The target was a DprA winged helix domain-containing protein from Burkholderiales.

Target sequence: MDAQSPSREVAAAAEVIRQHLLQHPQASDTAEGIQRWWVLPQLGEVSLQVVEAALALLETEGVIQRLQQAWAPTAYLAARPQGEGRRPTDH

Starting nanobody, numbered sequentially along the chain: QVQLVESGGGLVQVGGSLRLSCVVSGSIPSNYAIGWYRQAPGKRREMVADISSGGSPNYAGSVKGRFTISRDNAKKTSYLQMNNVKPEDTGVYYCRLHGFGSYWGQGTQVTVSS

Backbone model:
Amino acid sequence: MDAQSPSREVAAAAEVIRQHLLQHPQASDTAEGIQRWWVLPQLGEVSLQVVEAALALLETEGVIQRLQQAWAPTAYLAARPQGEGRRPTDH
Amino acid sequence: QVQLVESGGGLVQVGGSLRLSCVVSGSIPSNYAIGWYRQAPGKRREMVADISSGGSPNYAGSVKGRFTISRDNAKKTSYLQMNNVKPEDTGVYYCRLHGFGSYWGQGTQVTVSS
């Protein structure tokens, strides 16, 4: 597989993560938590590298964002809808 | 509404034991996992132990063999049994849910004295 195209495994993990956030919009976890609690139940064992690649893909697509905190590991959660400071649902 | 309430913290002497509880209330899916975390003064919050909905535990290396996590699904409660405690176990202990949301308790203080 080439470095610019997601593997089948990365694409499958990304789809699981996307669907998890659709069902649970308030969910967040670290990459390890996502591997263990979101991905493992659906796909079985998937490496952390695959999960991190899937998260990177979803971040590029605007599906997720990072939450960085001084006192906690980086977490990932649903991205805000596209748009400036106004949410589309307000209109 | 989902709420988590930790209890059982307090002062414990080095080598002693303490049992923490985390009670989950509110309407939640049955397939949640529970994690215990701690934050020592001046340190980042760290995982201590977690337990799957099916009861499979996992431990940080620093607590293996000394701490035991368990859960009682009928009571929606997780327990963290802390044995042979050390000064480095001092901190605020938090429980959280994994899976459907990002829910944390308010924490319970554990202080290990010599």
């Amino acid at each position: 597989m080439d470095a610019q195209s997601p593997s089948r495994e990365v694409a499958a993990a990304a789809e699981v993560i996307r669907q998890h956030l659709l069902q649970h919009p308030q969910a967040s976890d670290t990459a390890e938590g996502i591997q263990r609690w979101w991905v493992l139940p659906q796909l079985g064992e998937v490496s952390l590298q695959v999960v991190e690649a899937a998260l990177a893909l979803l971040e590029t697509e605007g599906v997720i964002q990072r939450l960085q905190q001084a006192w906690a590991p980086t977490a990932y959660l649903a991205a805000r809808p596209q748009g400036e400071g106004r949410r589309p649902t307000d209109h | 509404q989902v709420q988590l309430v930790e209890s059982g913290g307090g002062l414990v002497q080095v080598g002693g034991s303490l049992r923490l509880s985390c009670v989950v209330s509110g309407s939640i899916p049955s397939n949640y996992a529970i994690g215990w975390y701690r934050q020592a003064p001046g340190k980042r919050r760290e995982m201590v132990a977690d337990i799957s909905s099916g009861g499979s535990p996992n431990y940080a290396g620093s607590v293996k063999g000394r701490f035991t996590i368990s859960r009682d699904n009928a009571k929606k409660t997780s327990y963290l049994q802390m044995n042979n405690v050390k000064p480095e176990d001092t901190g605020v202990y938090y429980c959280r849910l994994h899976g459907f949301g990002s829910y944390w308790g308010q924490g319970t203080q554990v202080t290990v004295s010599s």

All structures and binding effects described here were model predictions, and experiments might show otherwise.

## Variant 1: F100Y

Phe100, in the binder's CDR3, rested against His24 in a target loop. F100Y was predicted to make the nanobody bind worse, and the starting design remained the parent sequence. The variant could not be placed reliably on the target. Tyrosine adds only a hydroxyl to the ring, and the contacts did not explain the loss.

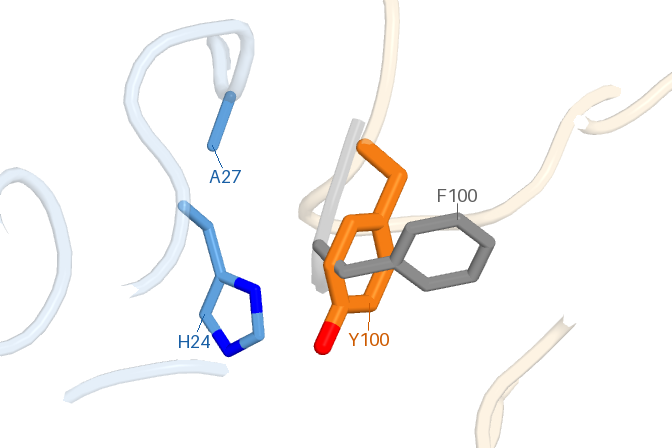
F100Y laid onto the parent's pose near target His24 and Ala27, with the old side chain in gray, the new one in orange and target residues in blue. The close-ups each come from a single predicted structure, whose polar contacts are dashed; the text goes by what most predictions agree on, which may be fewer bonds.

## Variant 2: A33V

Ala33, in CDR1, lay against Trp37 on a target helix. When A33V was modeled, the complex was destabilized, so alanine stayed. No dependable binding arrangement emerged. Valine carries two more methyl groups, and there was probably too little room for them beside the indole ring.

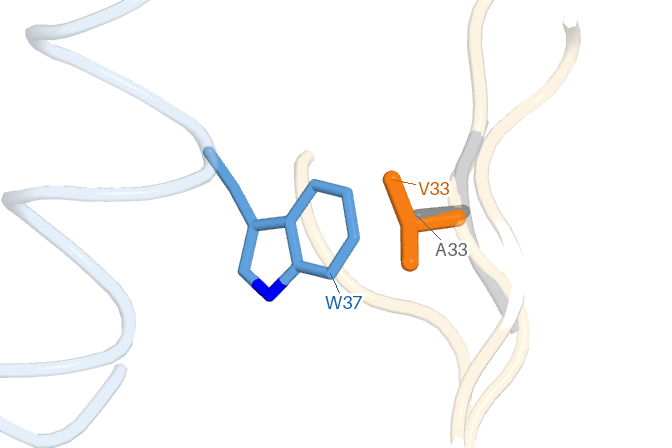
A33V laid onto the parent's pose, beside target Trp37.

## Variant 3: G99V

Gly99, in CDR3, hydrogen-bonded through its backbone to the target's helical His20. The G99V variant was computed to bind less strongly than the parent sequence and was dropped. Its position on the target was uncertain. Valine branches right next to the main chain, which may have hindered the backbone geometry needed to reach His20.

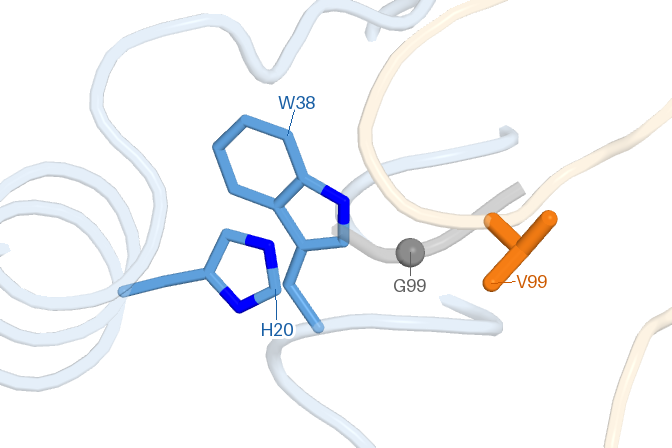
G99V with target His20 and Trp38.

## Variant 4: G99R

G99R replaced the same glycine, with its backbone bond to target His20. With this substitution, the target was predicted to be held more tightly, and the variant became the parent sequence.

Arg99 kept the His20 bond, added a hydrogen bond to the backbone of target Trp37, and lay against Trp37 and Pro41. Arginine is slender near the main chain and has a polar tip on a long, flexible stem. That shape probably let it reach along the helix without disturbing the existing bond.

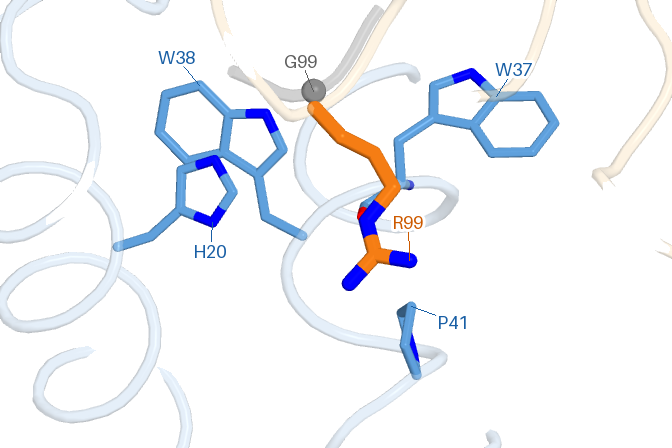
G99R with target His20, Trp37, Trp38 and Pro41.

## Variant 5: D50E

Asp50, in CDR2, formed a salt bridge with the target's Arg36 and leaned on the neighboring Trp37. There was reason to expect that D50E made binding much weaker, and it was rejected. The model found no convincing way to dock the variant. Glutamate keeps the charge but is one methylene longer, so the site appeared to depend on exactly where the carboxylate sat.

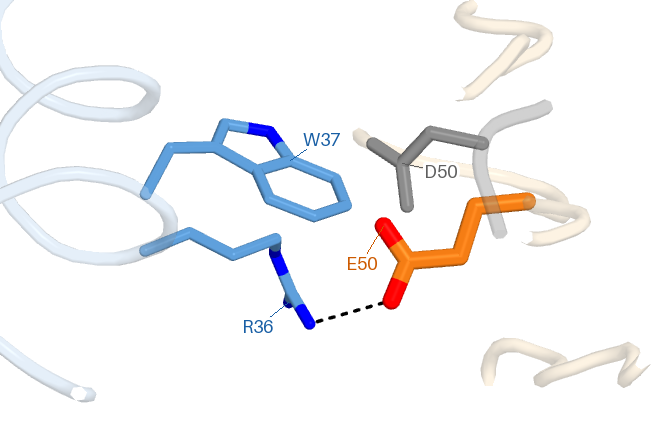
D50E with target Arg36 and Trp37.

## Variant 6: D50Y

D50Y put an aromatic ring in place of the aspartate that touched target Arg36 and Trp37. It was predicted to make the nanobody bind far worse, and Asp50 was retained. No reliable complex was obtained. Aromatic rings can stack with arginine and tryptophan, but tyrosine gave up the salt bridge and was probably too large for the space.

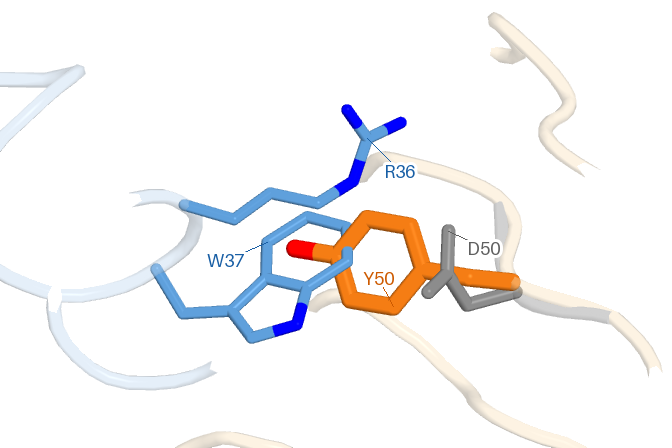
D50Y laid onto the parent's pose, with target Arg36 and Trp37.

## Variant 7: N31T

Asn31, in CDR1, had no consistent contact with the target. When N31T was modeled, the complex was stabilized, and the substitution joined G99R in the parent sequence. Thr31 made no lasting contact either, so the interface did not account for the gain. An indirect effect on the shape of CDR1 was possible but was not demonstrated.

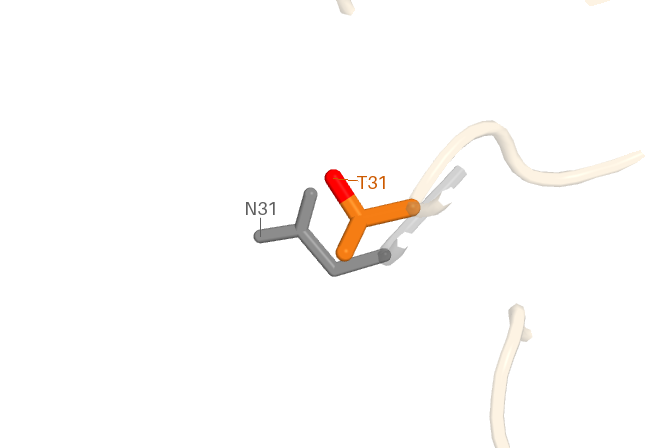
N31T, with no target residue close enough to be drawn.

## Variant 8: R99Y

The binder's Arg99 hydrogen-bonded to target His20 through its own backbone, bonded to the backbone of Trp37, and lay against that tryptophan. The R99Y variant was computed to bind much less strongly than the parent sequence, so arginine stayed.

The variant lacked a trustworthy binding mode. A rigid ring probably could not follow the path of arginine's flexible chain or reproduce its hydrogen bonding. Together with the valine result, this suggested that simply adding bulk at position 99 did not help.

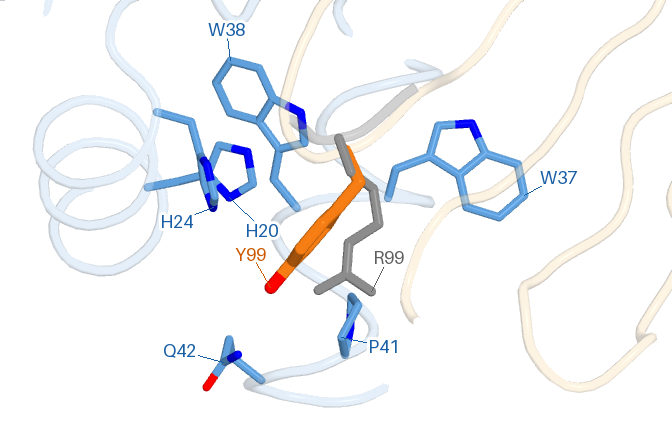
R99Y with target His20, His24, Trp37, Trp38, Pro41 and Gln42.

## Variant 9: D50W

D50W placed the largest side chain where the binder's Asp50 paired with target Arg36 and touched Trp37. With tryptophan there, the target was predicted to be held far more weakly, and the variant was discarded. Again the docking was unresolved. A longer acid and both aromatics had now fared badly, which pointed to a need for short length as well as, probably, negative charge.

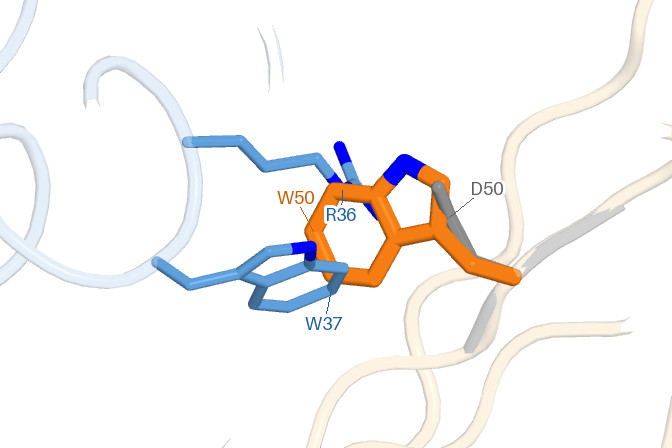
D50W laid onto the parent's pose, with target Arg36 and Trp37.

## Variant 10: A33G

A33G removed the methyl group with which the binder's Ala33 touched target Trp37. There was reason to expect that this made binding stronger, and the parent sequence became N31T+A33G+G99R.

Gly33 only grazed Trp37, so the gain came with less direct contact at this position. Valine had been worse than alanine and glycine was better, a trend suggesting that the indole needed room to settle against the surrounding binder residues. Extra backbone freedom in CDR1 could also have contributed.

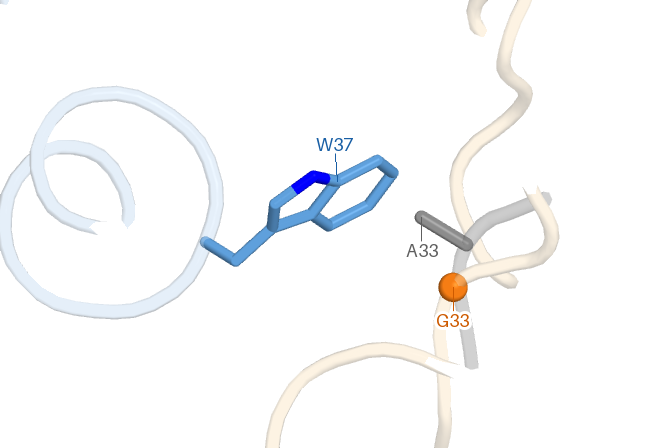
A33G beside target Trp37.

## Variant 11: F100Y

F100Y was tried again, now in a parent sequence carrying three substitutions, where the binder's Phe100 still rested on target His24. It was predicted to leave binding about the same, and phenylalanine was kept.

Tyr100 lay against His24 just as the old ring had, and its hydroxyl gained no hydrogen bond to the target. The same substitution had been harmful in the starting design, so its effect seemed to depend on the rest of the binder.

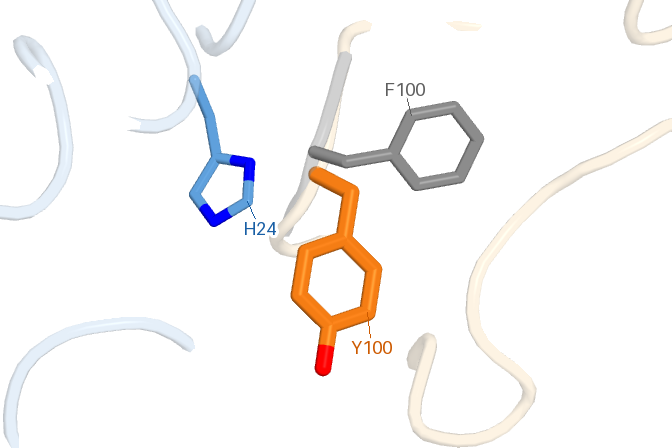
F100Y against target His24.

## Variant 12: G101S

Gly101, in CDR3, only brushed Gln26 and Ala27 in a target loop. When G101S was modeled, the stability of the complex was essentially unaffected, and the parent sequence stood.

Ser101 lightly touched the same residues and target Ser28. Elsewhere, the backbone of binder Arg99 gained a hydrogen bond to target Trp38, and binder Ser102 gained one to the backbone of Gln26. A small side chain apparently fitted here, but the added bonds brought no net benefit.

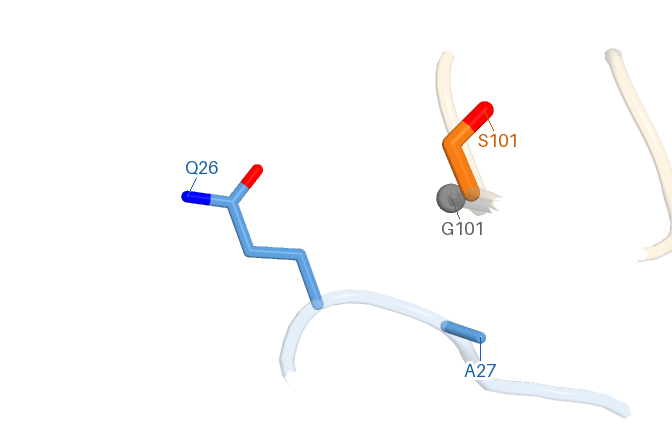
G101S near target Gln26 and Ala27.

## Variant 13: R96Q

Arg96, at the base of CDR3, formed a salt bridge with target Asp29 and a hydrogen bond to the backbone of Ser28, both in a loop. The R96Q variant was computed to bind far less strongly than the parent sequence and was not kept. It could not be positioned with any certainty. Glutamine can donate hydrogen bonds, but it is shorter and neutral, so it probably could not replace either the reach or the charge.

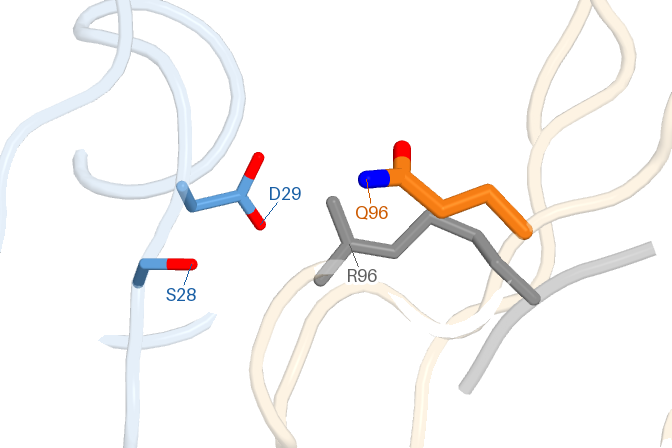
R96Q with target Ser28 and Asp29.

## Variant 14: S52Y

Ser52, in CDR2, sat against target Trp37. With S52Y, the target was predicted to be held much more weakly, and serine remained.

Tyr52 still touched Trp37, so loss of that contact was not the explanation. The larger ring may have crowded the tryptophan or shifted its fit with other binder residues, in keeping with the preference for small side chains at position 33.

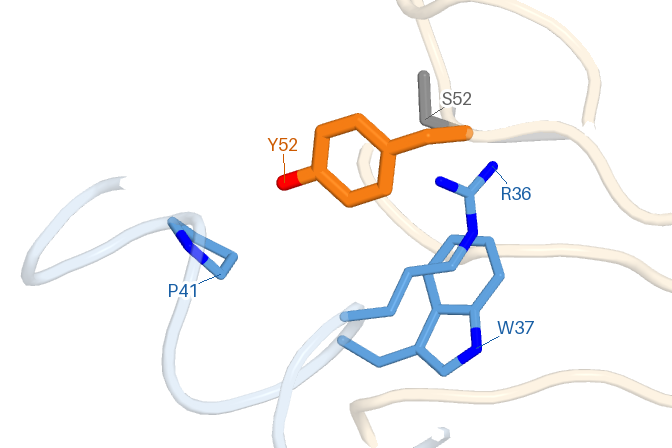
S52Y with target Arg36, Trp37 and Pro41.

## Variant 15: R96F

R96F exchanged the arginine that bonded to target Ser28 and Asp29 for a nonpolar ring. There was reason to expect that it made binding far weaker, and the parent sequence was unchanged. Phe96 only skimmed those two residues, and both polar interactions were gone. A phenyl ring has no hydrogen bond donors, so it probably left the target's carboxylate and backbone carbonyl poorly satisfied.

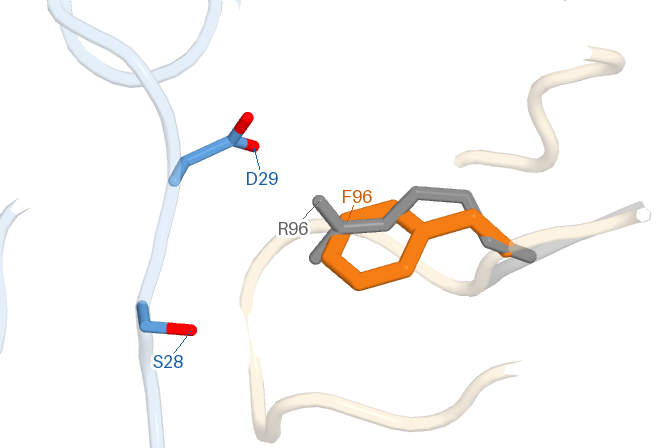
R96F with target Ser28 and Asp29.

## Variant 16: S102F

Ser102, in CDR3, hydrogen-bonded to the target's Ser28. S102F was predicted to make the nanobody bind much worse and was rejected. Phe102 lost the hydrogen bond and made only glancing contact with target Gln26 and Ser28. This polar loop seemed to offer no hydrophobic surface that could repay the loss of the hydroxyl.

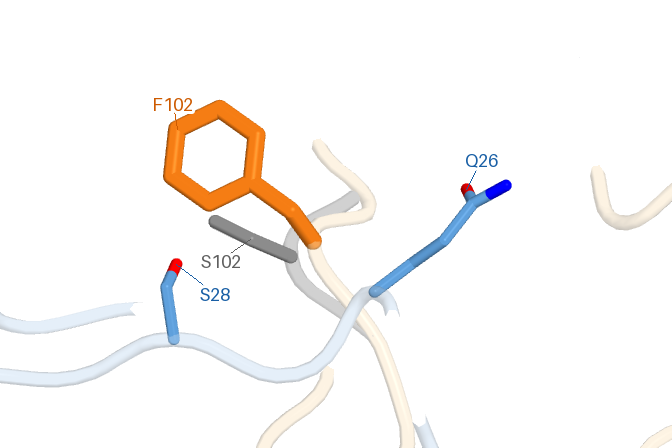
S102F with target Gln26 and Ser28.

## Variant 17: G101Q

G101Q added a long polar side chain where the binder's Gly101 made faint contact with target Gln26 and Ala27. When it was modeled, the complex was destabilized, so glycine stayed.

Gln101 hydrogen-bonded to Gln26 and lay against it, so the contacts alone did not explain the result. Since serine had been tolerated, the longer chain may have strained CDR3 or cost more to immobilize and desolvate than its bond returned.

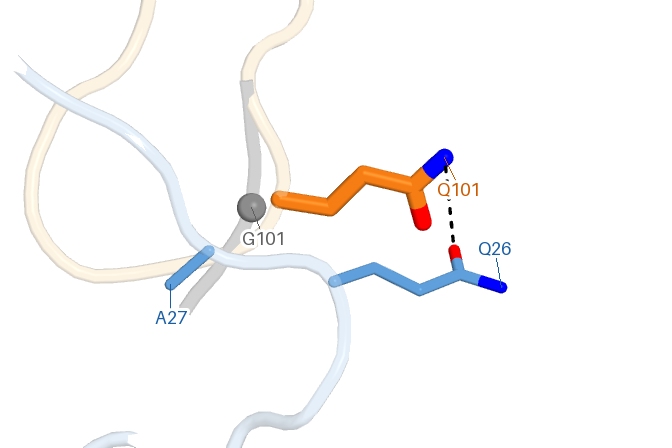
G101Q with target Gln26 and Ala27.

## Variant 18: R96M

R96M offered a long, flexible but uncharged side chain in place of the arginine that held target Ser28 and Asp29. The variant was computed to bind much less strongly than the parent sequence and was set aside. No well-defined complex emerged. Methionine resembles arginine's stem but lacks its tip. With the glutamine and phenylalanine results, this implied that the charged guanidinium group was what mattered.

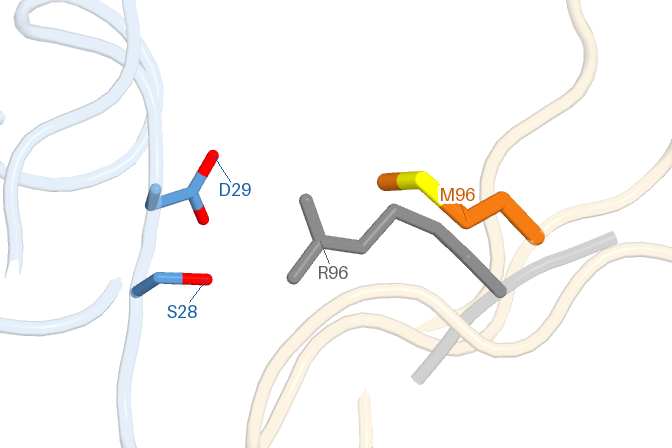
R96M with target Ser28 and Asp29.

## The resulting design

The best design was N31T+A33G+G99R. It was predicted to bind far better than the starting nanobody, although its modeled interface was only moderately certain.

Final sequence: QVQLVESGGGLVQVGGSLRLSCVVSGSIPSTYGIGWYRQAPGKRREMVADISSGGSPNYAGSVKGRFTISRDNAKKTSYLQMNNVKPEDTGVYYCRLHRFGSYWGQGTQVTVSS

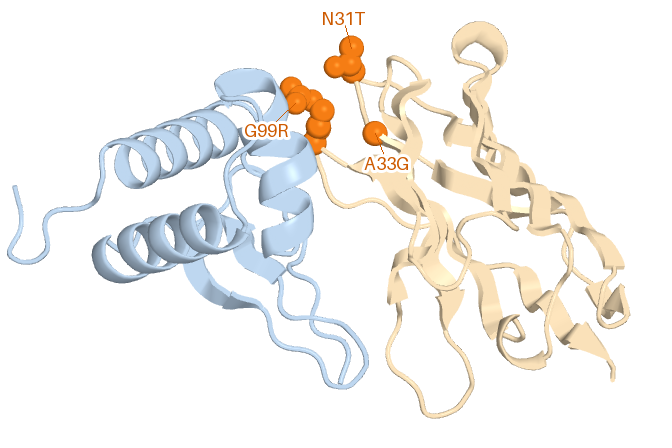
The whole final complex, with the target in pale blue, the binder in pale orange and the side chains that differ from the start as orange spheres.

## What the predictions favored

Two salt bridges appeared to carry much of the interface: binder Asp50 to target Arg36, and binder Arg96 to target Asp29. The predictions favored a short acid at position 50 and arginine at 96, and every replacement tried at either was heavily penalized. Beside Arg96, binder His98 hydrogen-bonded to Asp29, and the small polar Ser102 bonded to target Ser28.

Target Trp37 was the central packing feature, met by binder Asp50, Ser52, His98 and Arg99. Around it, the models preferred glycine at 33, serine over tyrosine at 52, and a long, flexible arginine at 99, whose backbone also held target His20. Binder position 100 accepted an aromatic ring against target His24, with no advantage for tyrosine, while position 101 was best left small. Threonine was favored at 31 for reasons the contacts did not reveal.

The binder's framework residues Arg44 and Arg45 engaged the target loop from Ala70 to Ala72, largely through hydrogen bonds to its backbone, and the backbone of binder Ser56 bonded to target Arg36. These positions were never varied, so their side-chain needs remained unknown.

Overall, the predictions favored keeping both charge pairs intact and leaving room for target Trp37. They argued against valine at 33 or 99, new aromatic rings at 50, 52, 96, 99 or 102, and glutamine at 101, even where the larger residue gained a contact.